Engineer: A phenylalanine near the start of the chain stands out in this site, a greasy ring on a helix that also carries acidic residues. The target is an AraC family transcriptional regulator from Eubacteriales, possibly just one domain.

Target sequence: MRNFYVLATALDYIENNICNNFSLDVVAKVCSSSLSNLHKLFSYAFGYSIKDYIQRRRHSLACHDLVTTKMSILDIAIKYQYNSHEVFIRAFKKLRGESPSTYRKNHSLPNLYQS

Starting nanobody: QVQLVESGGGLVQPGGRLRLSCAASGFIYSIRLVQWYRQSPGTERELVAAILLLNGLTDYGDSVKGRFTISRDNAKTTVYLEMNSLKPEDTATYYCSAWANGKFYWGRGTQVTVSS

Here is the predicted structure of the unmutated complex.
């Protein structure tokens, strides 16, 4: 049961700071836990690392911004703390299989006249 | 900021079943963890069950494992405690608790009485 509290605290910090730069040591400190224990808990709860969790969450939110906003690819990369536009594109394509611009084109609904 | 209301308590015979509900309102999107606690007069509060809302991962106290099930609705606004094979020892006030933004929120409790 204490492990669920540590997980909840970590998830809360990560989600509230998903667009900010932060270290995993800060997350561990906020949880009053060791970084080693935090890695074990994320593996147990999700089947992947805390770094992978953050990457997956940033990717998911970037996908949402791509289809629901007019933000540029560069502005999305900056929002989610990618080191550069090119780093974001490469990471997105690795996870998704297509570029951010192609994803937006394929998944955004056009404005249509309804009569 | 978060309000919790328990319901579904009552009087039931040994071996019976009840379902408790915990309805959340307010800033519900920030809730990460929901727990059920119980307390009998003169005893410490006992953690009964927990659910991590993001992925639905659950855990249980040893005294209820296999008999109680915690679950959530699709909207994540209500958390349930399904209680089966109830025993006189399960008689207590049951409290719902939510952890959000570094703070625990508590409901006022619902009474469960298991008696012949």
């Amino acid at each position: 049961m204490r492990n669920f509290y540590v997980l909840a605290t970590a998830l809360d910090y990560i989600e509230n700071n998903i667009c900010n730069n932060f270290s995993l040591d800060v997350v561990a400190k906020v949880c009053s836990s060791s970084l080693s224990n935090l890695h074990k808990l994320f593996s147990y709860a999700f089947g992947y690392s805390i770094k992978d969790y953050i990457q997956r969450r940033r990717h998911s939110l970037a996908c949402h911004d791509l289809v629901t906003t007019k933000m540029s690819i560069l502005d999305i990369a900056i929002k989610y703390q990618y080191n550069s536009h090119e780093v974001f594109i490469r990471a997105f394509k690795k996870l998704r299989g297509e570029s951010p611009s192609t994803y937006r084109k394929n998944h955004s609904l056009p404005n249509l006249y309804q009569s | 900021q978060v309000q919790l209301v328990e319901s579904g308590g009552g009087l039931v015979q040994p071996g019976g079943r009840l379902r408790l509900s915990c309805a959340a309102s307010g800033f519900i999107y920030s809730i990460r963890l929901v727990q059920w606690y119980r307390q009998s007069p003169g005893t410490e509060r006992e953690l009964v069950a927990a659910i991590l809302l993001l992925n639905g991962l659950t855990d249980y106290g040893d005294s209820v494992k296999g008999r109680f099930t915690i679950s959530r609705d699709n909207a994540k606004t209500t958390v349930y405690l399904e209680m089966n094979s109830l025993k006189p020892e399960d008689t207590a006030t049951y409290y719902c608790s939510a952890w959000a933004n570094g703070k625990f929120y508590w409901g006022r409790g619902t009474q469960v009485t298991v008696s012949s």

Analyst: The structures and outcomes here are all computed, with nothing measured in a lab. Numbering runs sequentially along each chain, without an antibody scheme. Swapped residues are the binder's, and the residues they touch are the target's.

Engineer: The first trial makes Leu52Phe and Leu54Met in CDR2. Leu52 rests on Phe4, Leu7, Ala8 and Leu11, and Leu54 on Leu11, Phe46 and Tyr53. Is the predicted binding worse than at the start?

Analyst: Yes, it is worse, with no reliable pose. A ring may crowd this hydrophobic patch, though either swap could be responsible.

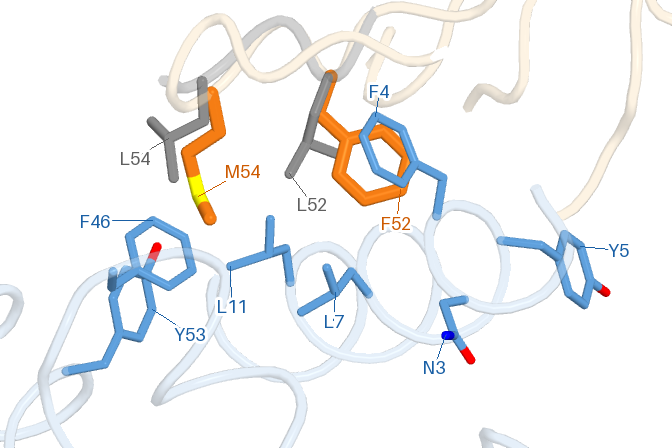
Leu52Phe and Leu54Met on the earlier pose near Phe4, Leu11 and Phe46, with old side chains gray, new ones orange and target residues blue. Only one of the repeated predictions is pictured each time, with dashes for its possible hydrogen bonds; only those that persist from model to model count as bonds in the text.

Engineer: Arg32 in CDR1 touches Ala8 and Glu15 and forms a salt bridge with Asp12, while Thr58 in CDR2 grazes Phe4. Would Arg32Leu with Thr58Ser strengthen the grip?

Analyst: No, predicted binding stays roughly where it was. The binder shifts, bringing Leu32 onto Phe46, while Ser58 still grazes Phe4. New hydrophobic contact may offset the lost bridge. The starting design stays.

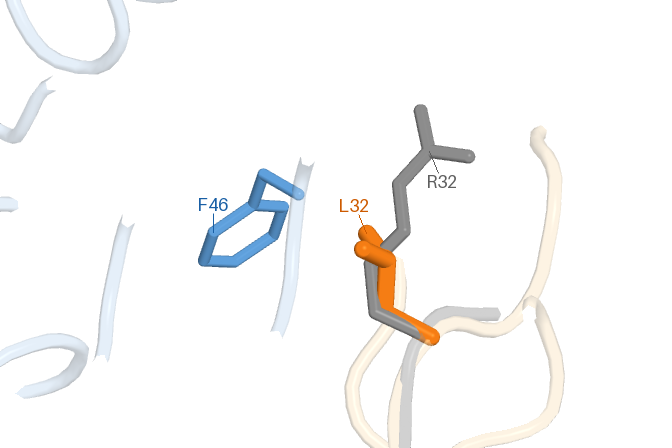
Arg32Leu beside Phe46, with the old binder laid onto the new pose.

Engineer: Ser30 in CDR1 just brushes Asp12, and Leu52 sits on the patch around Phe4. Do Ser30Arg and Leu52Ile lose or gain affinity?

Analyst: They gain predicted affinity, making this the best design so far. Arg30 hydrogen-bonds to Asn16, Ile52 keeps Phe4 and Leu7, and the binder's Leu33 and Gln35 pick up Tyr5. Arginine plausibly suits the acidic neighbourhood, but neither swap is tested alone.

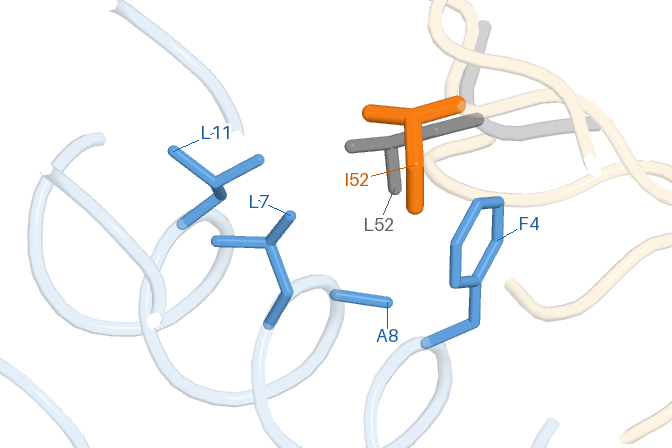
Leu52Ile among Phe4, Leu7, Ala8 and Leu11.

Engineer: With both carried forward, Arg32 still bridges to Asp12 and Ile52 lies against Phe4 and Leu7. How do Arg32Leu and Ile52Tyr affect the favourability of binding?

Analyst: It goes down sharply in the prediction, and no convincing pose emerges. Leu32 was tolerated earlier, so suspicion falls on another aromatic ring crowding position 52.

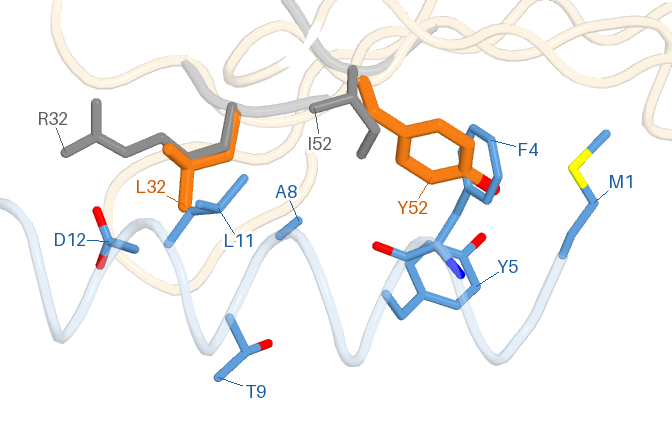
Ile52Tyr and Arg32Leu on the earlier pose near Phe4, Ala8 and Asp12.

Engineer: Asp59 in CDR2 contacts Met1 and Phe4, and Trp99 in CDR3 covers Ala8, Thr9 and Asp12. Would you categorise Asp59Val with Trp99Val as enhancing, reducing or neutral?

Analyst: Strongly affinity-reducing, as modelled, with no dependable pose. The pair removes a charge and a broad ring, and either loss could matter.

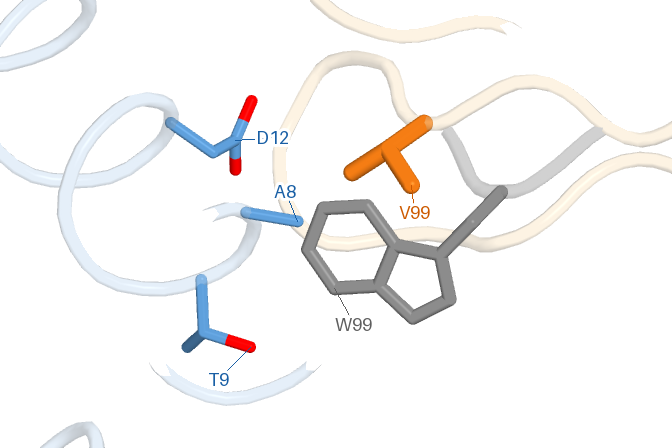
Trp99Val beside Ala8, Thr9 and Asp12.

Engineer: Trp99Leu alone replaces that same ring over Ala8, Thr9 and Asp12. Is it a worse binder than the best design so far?

Analyst: Yes, it is predicted to bind worse. Leu99 reaches only Ala8. The CDR3 backbone gains hydrogen bonds to Asp12, but the binder's Arg32 leaves Ala8 and its Leu33 leaves Phe4 and Tyr5. With these neighbours, the smaller side chain seems to loosen the packing.

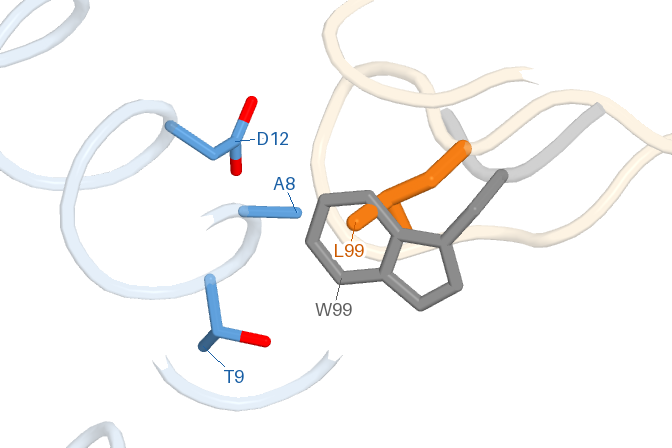
Trp99Leu beside Ala8, Thr9 and Asp12.

Engineer: Ala50 in CDR2 and Asp59 both lie against Met1 and Phe4. Would Ala50Trp with Asp59Leu tighten the hold?

Analyst: No, the predicted grip is far weaker, and the pose is uncertain. Tryptophan may not fit where a methyl group sat, though the acid is also gone.

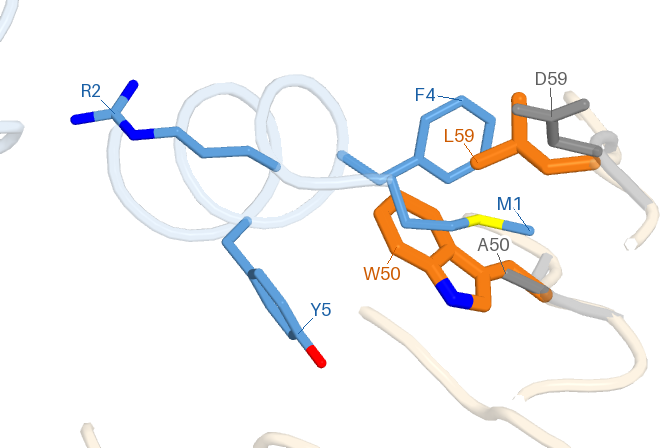
Ala50Trp and Asp59Leu on the earlier pose near Met1, Arg2 and Phe4.

Engineer: Leu57 in CDR2 touches Phe4, Tyr44 and Ala45, while Asn101 in CDR3 skims Asp12. Is affinity lost or gained with Leu57Tyr and Asn101His?

Analyst: Much is lost in the prediction. Tyr57 keeps Phe4 and Tyr44 but not Ala45, and His101 grazes the target's Arg57. The binder moves, pulling its Arg30 off Asn16 and its Arg32 off Ala8 and Asp12. Added bulk may force that shift.

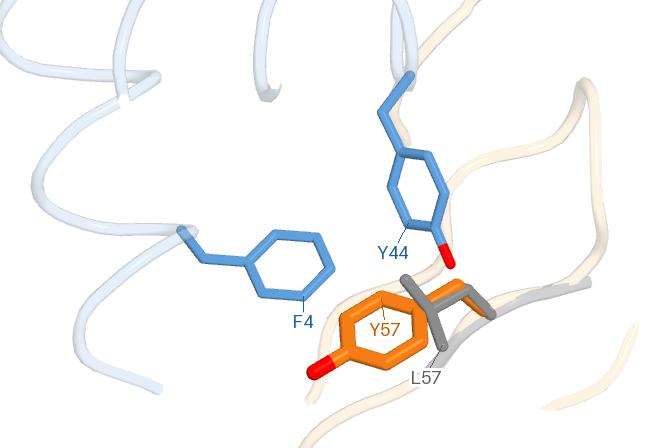
Leu57Tyr beside Phe4 and Tyr44, with the old binder laid onto the new pose.

Engineer: Ile52Lys changes the residue against Phe4 and Leu7. What happens to the thermodynamics of binding?

Analyst: Computed binding becomes far less favourable, with no trustworthy pose. Burying a charge among hydrophobic side chains is the likely cost.

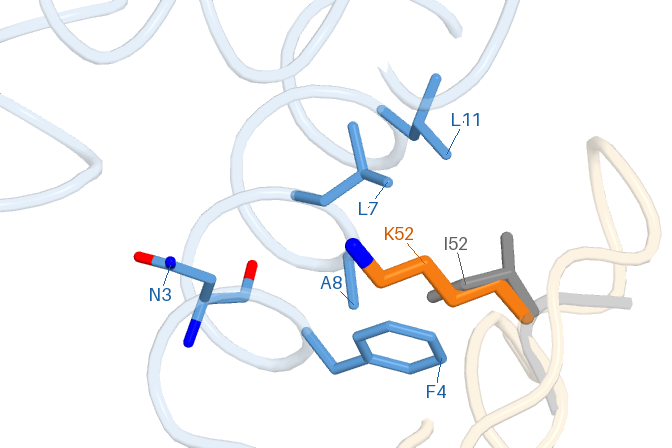
Ile52Lys on the earlier pose near Phe4, Leu7 and Leu11.

Engineer: Gln35 in CDR1 lies against Tyr5 and hydrogen-bonds to it. Which category fits Gln35Thr?

Analyst: Strongly affinity-reducing, by prediction. Thr35 loses Tyr5 and only brushes Met1. Threonine can hydrogen-bond too, but is probably too short to reach.

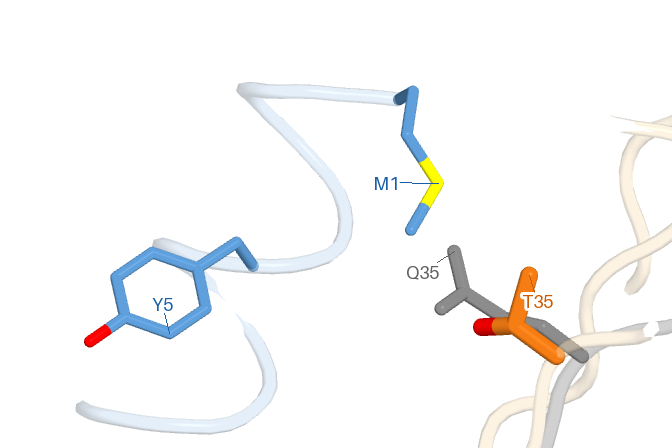
Gln35Thr near Met1 and Tyr5.

Engineer: Asp59Arg reverses the charge next to Met1 and Phe4. Does it bind worse?

Analyst: Yes, modelled binding is worse. Arg59 touches the same residues, so the contacts don't explain it. Repulsion from the target's nearby Arg2 is one possibility.

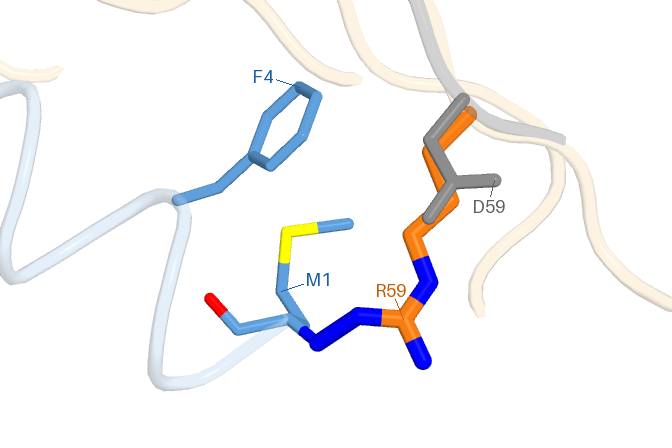
Asp59Arg beside Met1 and Phe4.

Engineer: Leu33 in CDR1 sits on Phe4 and Tyr5, and Asp59 on Met1 and Phe4. Would Leu33Phe with Asp59Asn strengthen binding?

Analyst: No, they greatly weaken the predicted grip, leaving no credible pose. Crowding against the target's rings or loss of the negative charge could each be the cause.

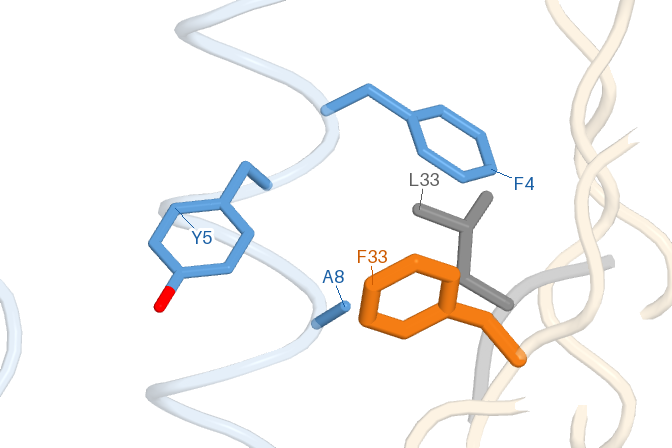
Leu33Phe beside Phe4, Tyr5 and Ala8.

Engineer: Arg32Phe replaces the bridge to Asp12, and Thr58Asp changes the light touch on Phe4. Does the pair lose or gain affinity?

Analyst: Neither, as computed, so it is not kept. Phe32 finds Phe46 and Asp58 still skims Phe4, while the binder's Leu33 and Gln35 lose Tyr5. One set of contacts apparently pays for the other.

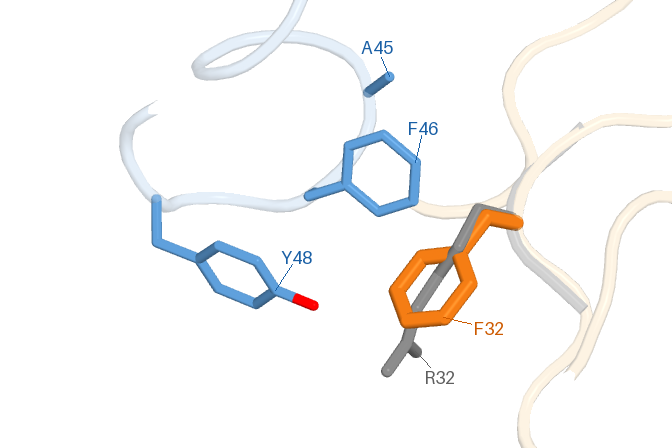
Arg32Phe near Ala45, Phe46 and Tyr48, with the old binder laid onto the new pose.

Engineer: Ala50 meets Met1 and Phe4, and Asn101 hardly reaches Asp12. How do Ala50Leu and Asn101Phe affect the favourability of binding?

Analyst: It falls steeply in the prediction, with no settled pose. Position 50 may have little spare room, but again its enlargement comes with a second swap.

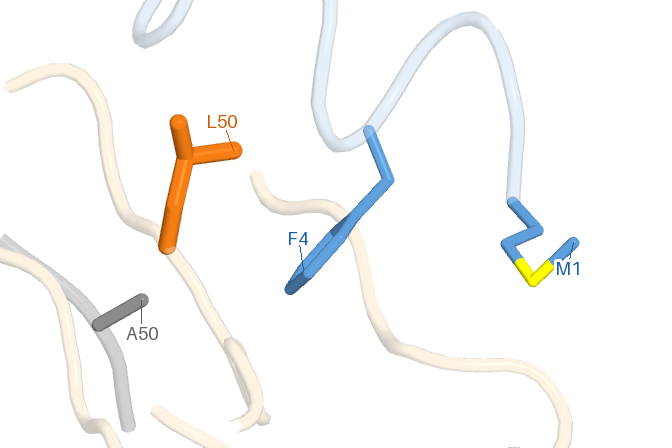
Ala50Leu beside Met1 and Phe4.

Engineer: Leu54 rests on Leu11, Phe46 and Tyr53. Is Leu54Ile enhancing, reducing or neutral?

Analyst: Affinity-enhancing in the prediction, and it becomes the best design so far. Ile54 shows close contact only with Leu11, so the contacts don't account for the gain. Branching nearer the backbone may steady the loop.

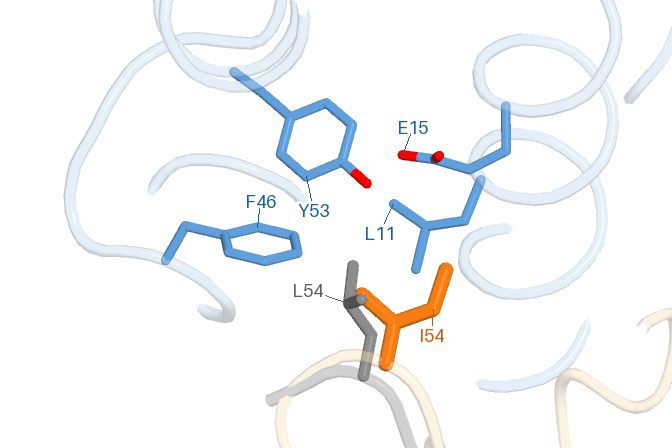
Leu54Ile among Leu11, Glu15, Phe46 and Tyr53.

Engineer: On that design, Arg32 touches Ala8, Asp12 and Glu15, and Leu57 touches Phe4, Tyr44 and Ala45. Is the binder worse after Arg32Ala and Leu57Ile?

Analyst: Yes, far worse as modelled, and it cannot be placed reliably. Alanine may leave a gap that larger residues fill, or isoleucine may fit poorly at 57.

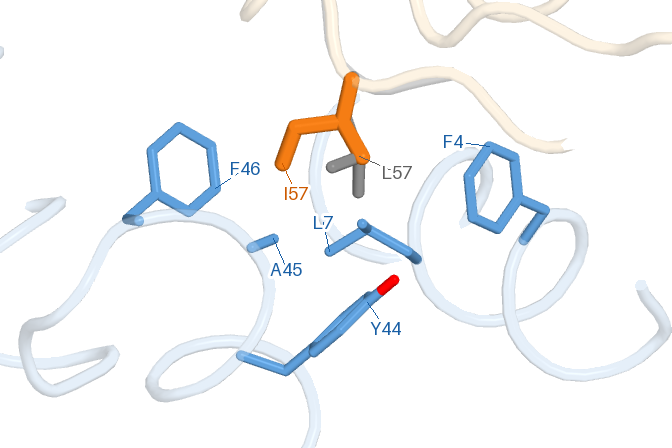
Leu57Ile on the earlier pose near Phe4, Tyr44 and Ala45.

Engineer: Asn101 makes only glancing contact with Asp12. Would Asn101Thr strengthen the grip?

Analyst: No, predicted binding stays about level, and asparagine is retained. Thr101 is just as distant, suggesting that either small polar residue serves here.

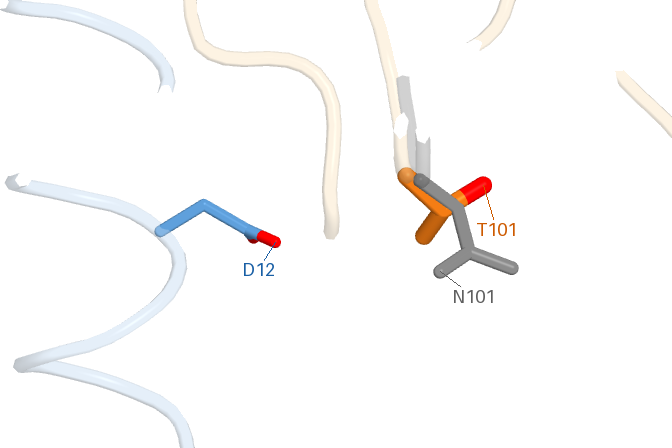
Asn101Thr near Asp12.

Engineer: Arg32 spans Ala8, Asp12 and Glu15, and Trp99 covers Ala8, Thr9 and Asp12. Do Arg32Ile and Trp99Leu together lose or gain affinity?

Analyst: They gain predicted affinity and are kept. Ile32 holds arginine's neighbours and adds Leu11, while Leu99 rests on Asp12. The binder's Arg30 trades a salt bridge with Asp12 for one with Glu15, despite nearing the target's Arg57. Trp99Leu alone hurt an earlier design, so its effect may depend on its neighbours, and Ile32 is never tested alone.

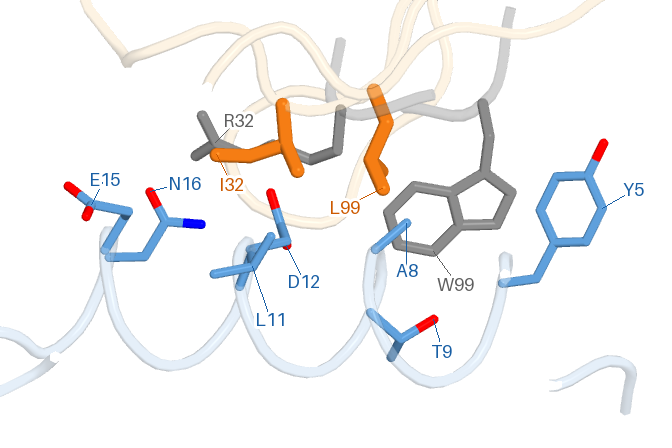
Arg32Ile and Trp99Leu near Ala8, Leu11, Asp12 and Glu15.

Engineer: Which design is best overall?

Analyst: That one, carrying Ser30Arg, Arg32Ile, Leu52Ile, Leu54Ile and Trp99Leu. It is predicted to bind far better than the start, with a confidently modelled interface.

Final sequence: QVQLVESGGGLVQPGGRLRLSCAASGFIYRIILVQWYRQSPGTERELVAAIILINGLTDYGDSVKGRFTISRDNAKTTVYLEMNSLKPEDTATYYCSALANGKFYWGRGTQVTVSS

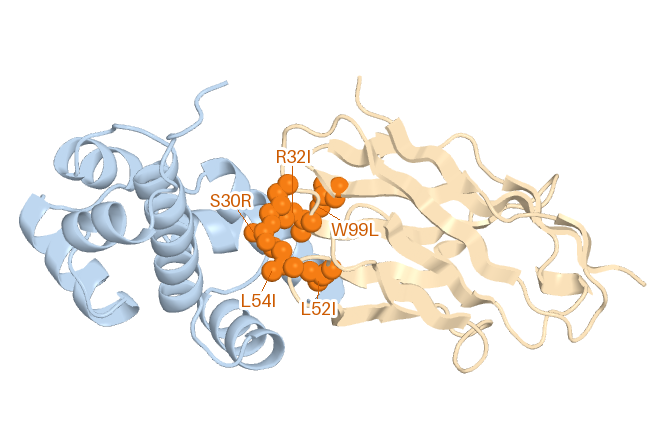
The whole final complex, with the target pale blue, the binder pale orange and side chains that differ from the start as orange spheres.

Engineer: What does this target want from a binder?

Analyst: The predictions favor medium-sized aliphatic side chains over its hydrophobic face. The binder's Leu33, Ile52 and Leu57 surround the target's Phe4, with little Ala50 alongside. Ile32 covers Ala8 and Leu11, and Ile54 meets Leu11, Phe46 and Tyr53 in the final complex.

Around that core, they favor polar partners with the right reach and charge: the binder's Gln35 for Tyr5, Arg30 for Glu15 and Asp59, which ends up in a salt bridge, for Arg2. The binder's Asn55 hydrogen-bonds to the backbone of Ala45, and its CDR3 backbone to Asp12. Leucine at 99 is favored only in the design that has Ile32.

They disfavor lysine at binder position 52, threonine at 35 and arginine at 59, and every variant without Asp59 fares worse. Rings at 33, 52 or 57 and larger residues at 50 also look best avoided, though that evidence comes only from paired swaps.